# Nanobody variants against a Myxococcota serine protease

The target is a serine protease from Myxococcota, possibly a single domain of it.

Target sequence: MPVTVDNSGDIETFCQNSPVSVGDPIRLVFRAYEEATAPFNVRIRSPGGKVIFERVLRELPTGQPQSAPAVEFSASAAGEYRLEIKQLYGKQRGEAVLHVRLS

Starting nanobody, numbered sequentially along the chain: QVQLQESGGGLVQAGGSLRLSCAASGGTDPIRIMAWFRQAPGKAREFAAGIEWSGGTTDYEDSVKGRFTISRDNAKNTMYLQMNSLKPEDTAVYYCAALDWLVEEDLFHEDVFDYWGKGTQVTVSS

Structure prediction before any mutation:
């Protein structure tokens, strides 16, 4: 399941496990500016526009390929998933479009 | 983009009452918290009252507790502030604030809110 990510803003999203194996969740990590402080709020919208994932991240994630994923979610359909992440007590935020294809 | 419109401000004698309204429009996500902040002349803007939208949990700054009541109408996407027993110290611009993001605690800190109204003046004469 190929997943490509188009980023904008201060915080970048990376997919650790593209192409995603059948039965596995999509695994995401984030990179924020060094001075950014947790917590961060994350939400993901399905291609239909509904919020399908929401979480407060209490620690600052790193965007390195070997880092543990900060977010895992399962995509039930192909399409464009829209991710938003914002710093709760600060100005940093990011947006990403996750292009998910079934084959 | 959530847009917030306050109304109901005005001039009132001490001991009187006013009801403020804040209508929310234009957003794609459900509002999660809303609050009233107020700024007296020459002072910092401060929290007055807040409401968690889904559960209806409220919080109040100590000086307004028992006199002010915050409420909501989900169908109209509107928050209200009933202000009773008004004092000259309540004179301020009252701002509506909102957030459409998950919160895990009742957080009414000014920095949390993404959306702000233009404010409505409340003046309490002695």

All structures and binding effects here are computed predictions, not experimental measurements.

## 1. R32K and L102I

Binder R32, in CDR1, forms a salt bridge with target E54. Binder L102, in CDR3, lies against target E54 and V56 and makes backbone hydrogen bonds to N41 and E54. The two substitutions are predicted to reduce affinity, so the starting sequence remains the working design.

K32 holds no steady contact, while I102 keeps leucine's interactions and adds target R55. Isoleucine's branch near the backbone may suit the site less well, but the two edits cannot be separated.

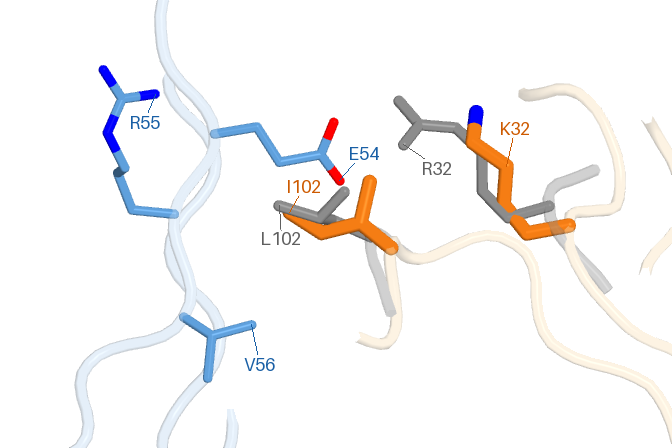
L102I and R32K near target E54, R55 and V56, with old side chains gray, new ones orange and target residues blue. Only one of the repeated predictions is pictured each time, with dashes for its possible hydrogen bonds; a bond that most other predictions lack is treated as absent in the text.

## 2. R32V, E104G and D114L

All three original residues form salt bridges with the target: R32 with E54, E104 with R58, and D114 with K86 and R93. E104 also rests on target V56. The edits are expected to weaken the complex greatly and are dropped.

The variant has no reliable docking position. Removing three charged partners at once is a plausible cause, though no single edit can be blamed.

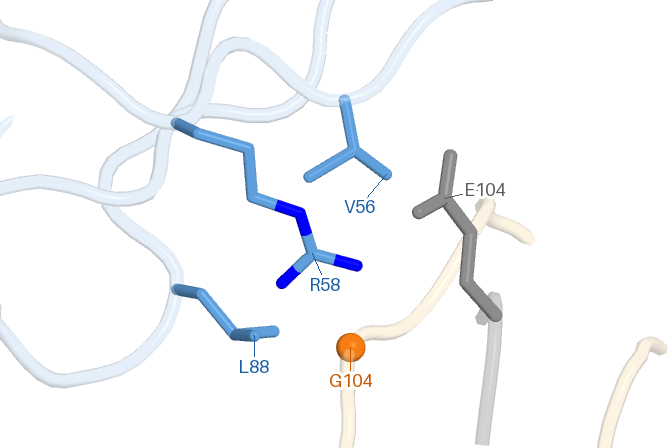
E104G overlaid on the working design's pose, near target V56, R58 and L88.

## 3. D111F

Binder D111, in CDR3, only grazes target L88. In the model, phenylalanine renders the binder less sticky, and D111 stays.

The ring brushes target K86, L88 and G90 without settling against them. It probably gains too little burial to repay losing an acid near the target's lysines.

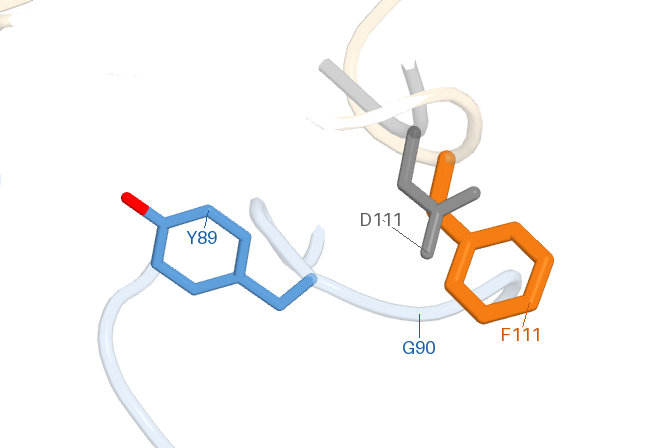
D111F near target Y89 and G90.

## 4. E105D

Binder E105, in CDR3, makes marginal contact with target R58. The substitution is predicted to be about neutral for affinity and is not adopted.

D105 forms a salt bridge with target R58 and a backbone hydrogen bond to Y89, and binder H109 settles against Y89. These added contacts bring no clear benefit.

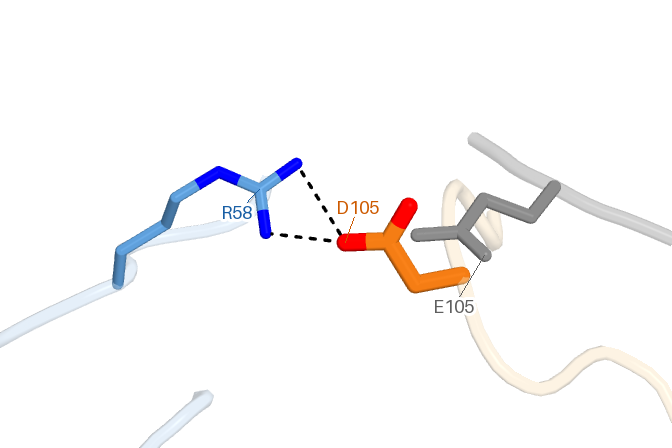
E105D beside target R58.

## 5. D100E

Binder D100, in CDR3, makes a backbone hydrogen bond to target R43. Lengthening its side chain by one carbon is expected to weaken the complex severely, so D100 stays.

No dependable binding arrangement emerges. Since the charge is unchanged, aspartate's short reach probably matters, perhaps for shaping the loop.

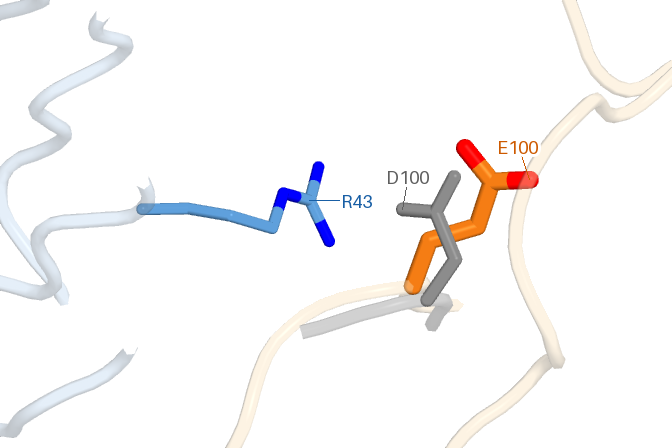
D100E beside target R43.

## 6. E52R and L107P

Binder E52, in CDR2, has no lasting target contact, and L107, in CDR3, just brushes target Y89. Together the edits render the modelled binder stickier, and this variant becomes the working design.

Neither new residue holds a target contact, but binder D106 gains a backbone hydrogen bond to target Y89, and binder H109 lies against that tyrosine. Proline may favor a useful loop shape, although R52 could equally contribute.

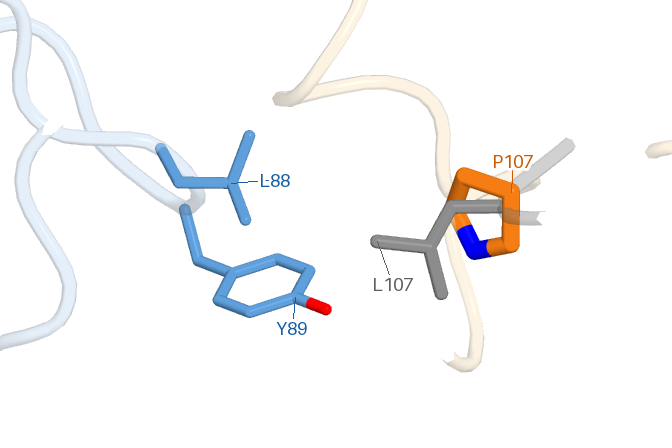
L107P near target L88 and Y89.

## 7. T28R, G55S and L99T

Binder T28, in CDR1, lightly touches target R45, and L99, in CDR3, grazes target K86. G55, in CDR2, makes no steady contact. The substitutions are predicted to enhance affinity, and all three enter the working design.

R28 lies against target R45 despite their like charges, while S55 and T99 hold no contact. The salt bridge to target R43 passes from binder D29 to D100. Binder V103 and D106 gain packing on target L88 and Y89, respectively, while L102 and E104 leave target V56. The gain may come from this rearrangement and cannot be assigned to one edit.

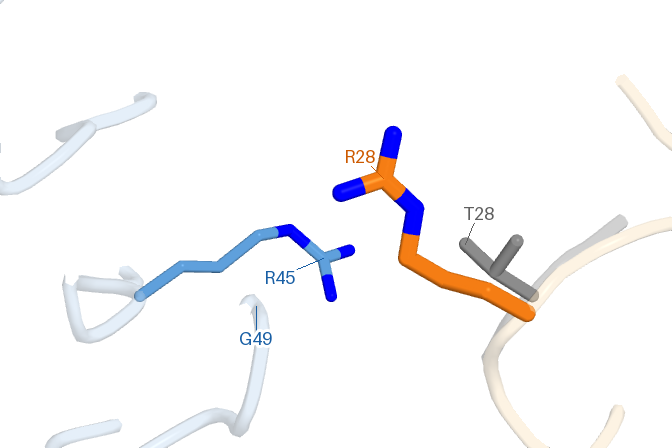
T28R near target R45 and G49.

## 8. D114Y

Binder D114, late in CDR3, forms salt bridges with target K86 and R93. Tyrosine here is expected to weaken the complex drastically and is rejected.

The model finds no convincing placement for the binder. A bulky neutral ring apparently cannot replace a compact acid between two positive side chains. This loss alone might also account for variant 2.

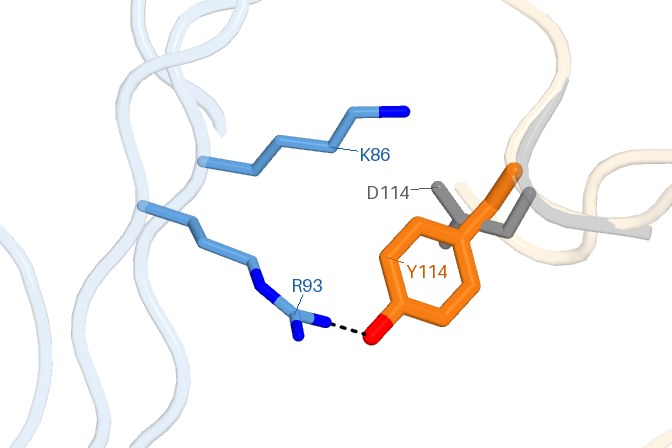
D114Y near target K86 and R93.

## 9. V112F

Binder V112, in CDR3, rests on target L88 and Y89. Phenylalanine renders the binder stickier in the prediction and joins the working design.

F112 keeps both contacts and adds a backbone hydrogen bond to target K86. Binder E105 now forms a salt bridge with target R58 and lies against L88 and Y89, though it loses its backbone bond to Y89, and binder V103 and D106 give up their packing there. The ring likely covers this hydrophobic patch more fully than valine does.

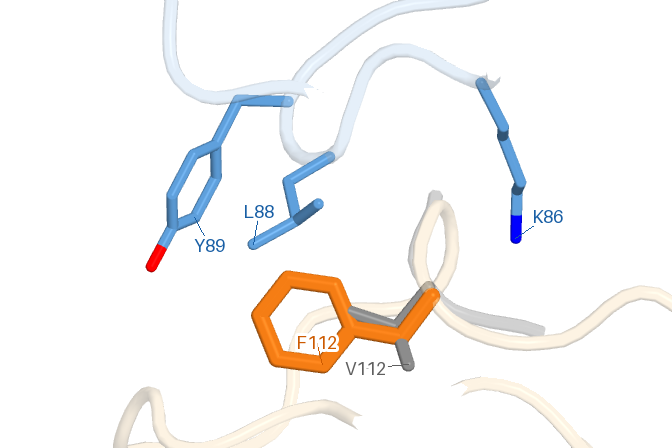
V112F with target K86, L88 and Y89.

## 10. T57S and D111E

Binder T57, in CDR2, has no steady contact. Binder D111 by now forms a salt bridge with target K91 and a backbone hydrogen bond to K86, and it both touches G90 and hydrogen-bonds to its backbone. The substitutions are predicted to reduce affinity and are not kept.

S57 also stays clear of the target. E111 retains the G90 interactions and reaches Y89, but loses the links to K86 and K91. The longer acid may fit this loop poorly, though the pair does not isolate that effect.

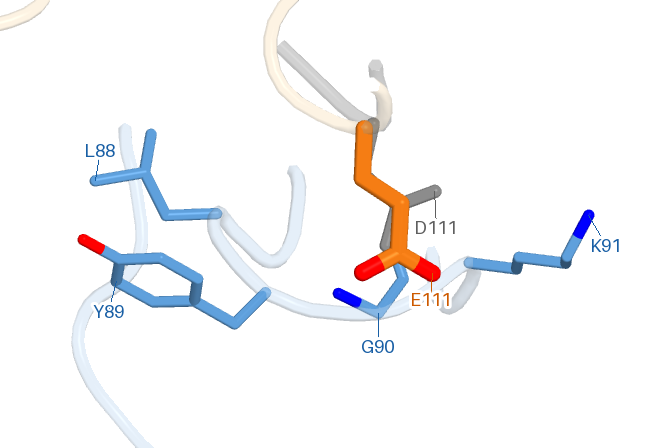
D111E near target L88, Y89, G90 and K91.

## 11. W101Y

Binder W101, in CDR3, spreads across target N41, V42, R43, E84 and K86. Tyrosine is expected to leave the complex about as strong, and W101 stays.

Y101 still covers N41, R43 and K86, and its hydroxyl allows hydrogen bonds to target E84 and R93. These may offset the lost packing on V42 and E84, along with the loss of binder E105's contact with target L88 and binder F112's backbone bond to target K86.

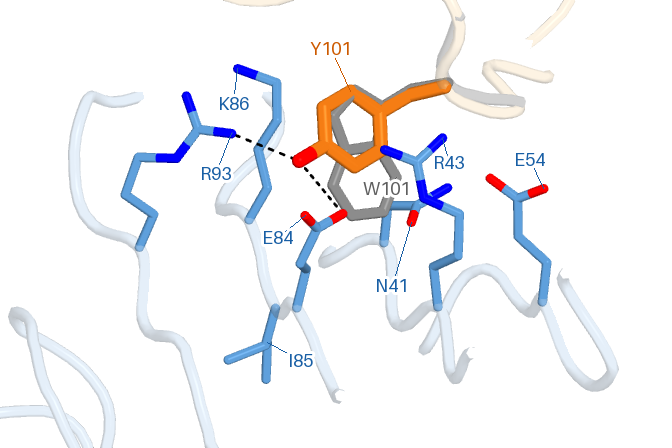
W101Y among target N41, R43, E84, K86 and R93.

## 12. R32S, D111N and F112L

Binder R32 pairs with target E54, D111 engages target K86, G90 and K91, and F112 covers target L88 and Y89. The edits render the modelled binder far less sticky and are discarded.

S32 makes no steady contact. N111 hydrogen-bonds to the target but lacks the charge to pair with K91, and L112 keeps only its backbone bond to K86. Binder D100 and L102 also lose backbone bonds to target R43 and N41. New contacts from binder W101 and D106 apparently cannot offset these combined losses.

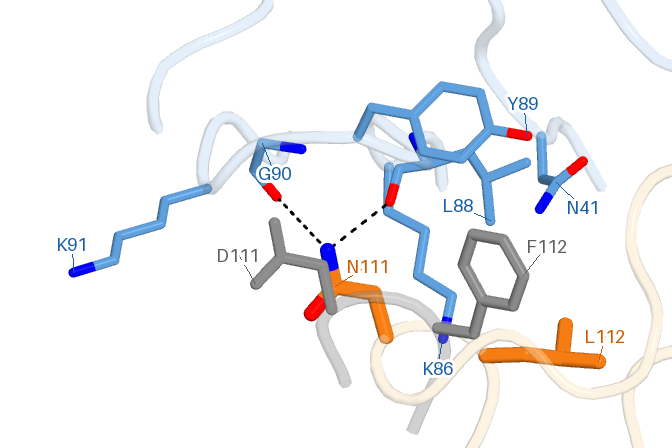
D111N and F112L near target K86, L88, Y89, G90 and K91.

## 13. T57S

Binder T57, which has no lasting target contact, now changes alone. The substitution is predicted to be roughly neutral for affinity and is not carried forward.

S57 remains away from the target. Binder D111 gains contact with target Y89, while binder L102 loses its backbone bond to target E54. The outcome points to D111E as the likely liability in variant 10.

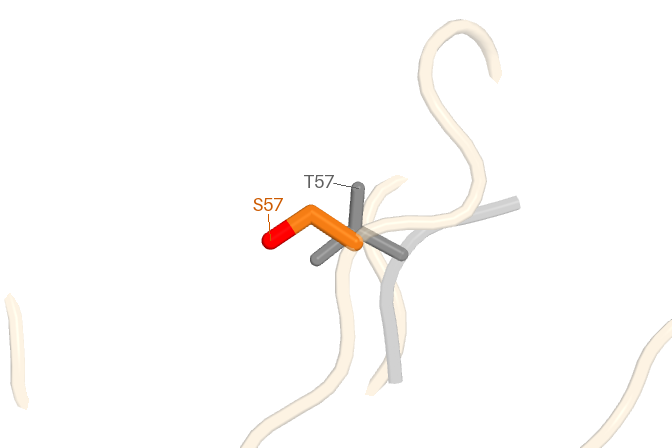
T57S, with no target residue close enough to be drawn.

## 14. R32Q

Binder R32 forms a salt bridge with target E54. Glutamine is expected to leave the strength of the complex essentially unchanged, and R32 stays.

Q32 has no steady contact, so the salt bridge appears dispensable in this design. Its loss is therefore a weak explanation for variants 1, 2 and 12.

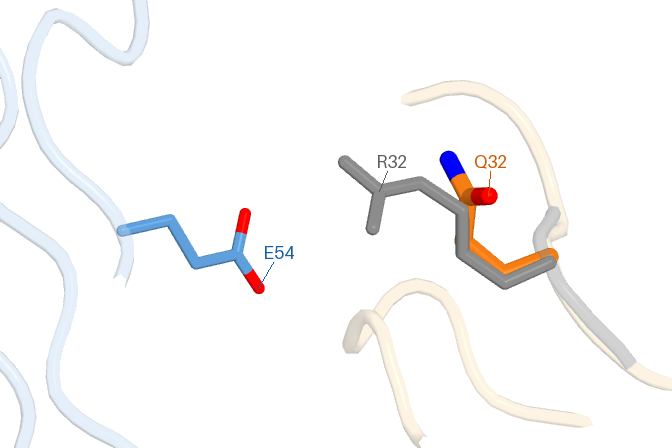
R32Q near target E54.

## 15. T57S and F112V

Binder T57 sits away from the interface, while F112 covers target L88 and Y89 and makes a backbone bond to K86. In the model, the pair renders the binder less sticky, and the working design stands.

V112 keeps K86 and Y89 but loses L88. Binder E105 stops packing on L88 and Y89, although other CDR3 contacts with Y89 form. Because T57S alone changes little, removing the ring is the likely cause.

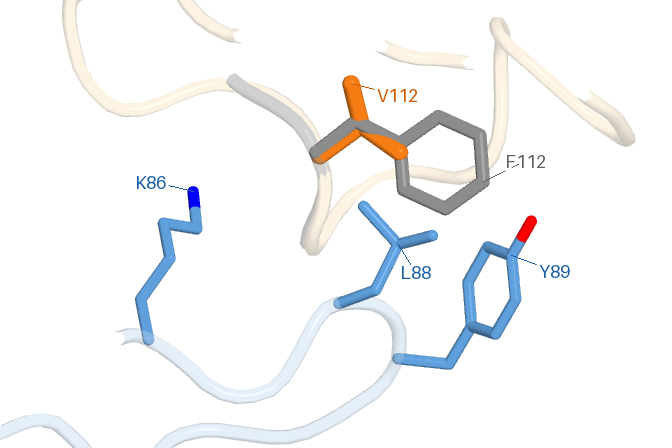
F112V with target K86, L88 and Y89.

## 16. F112I

Binder F112 lies on target L88 and Y89, with its backbone bonded to K86. The isoleucine substitution is predicted to reduce affinity and is rejected.

I112 still touches L88 and Y89 but loses the backbone bond, and binder E105 again loses its packing on both. Hydrophobicity alone seems insufficient, and the broad ring may also help position E105.

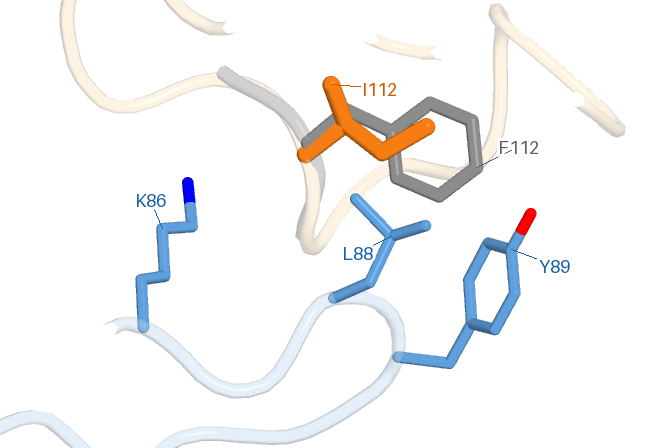
F112I with target K86, L88 and Y89.

## What the predictions favor

The best design carries T28R, E52R, G55S, L99T, L107P and V112F. It has a confidently modelled interface and is predicted to bind far better than the starting nanobody.

Final sequence: QVQLQESGGGLVQAGGSLRLSCAASGGRDPIRIMAWFRQAPGKAREFAAGIRWSSGTTDYEDSVKGRFTISRDNAKNTMYLQMNSLKPEDTAVYYCAATDWLVEEDPFHEDFFDYWGKGTQVTVSS

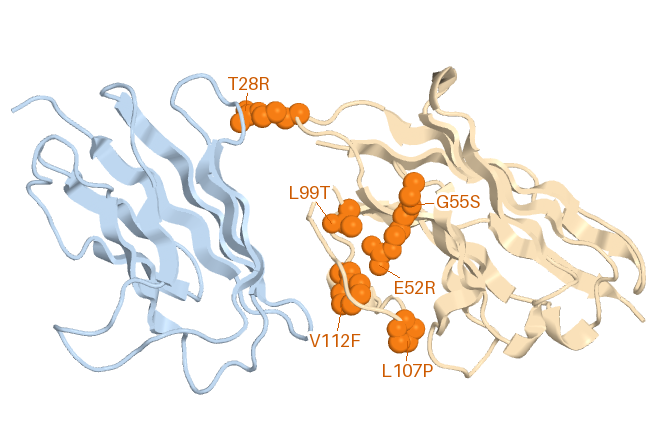
The final complex, with the target pale blue, the binder pale orange and side chains that differ from the start as orange spheres.

CDR3 carries most of the interface. The predictions favor short acids facing the target's basic residues: binder D100 at R43, D111 at K91, and D114 between K86 and R93. They also favor aromatic rings at two binder positions: tryptophan or tyrosine at 101, over target N41, R43 and K86, and phenylalanine at 112, over target L88 and Y89. Binder L102 supplies backbone bonds to target N41 and E54, while binder E104 and E105 pair with target R58.

Binder position 32 tolerates glutamine and position 57 tolerates serine. The other retained edits are supported only as groups. The predictions argue against lengthening D100 or D111, placing rings at 111 or 114, and replacing F112 with a smaller aliphatic side chain.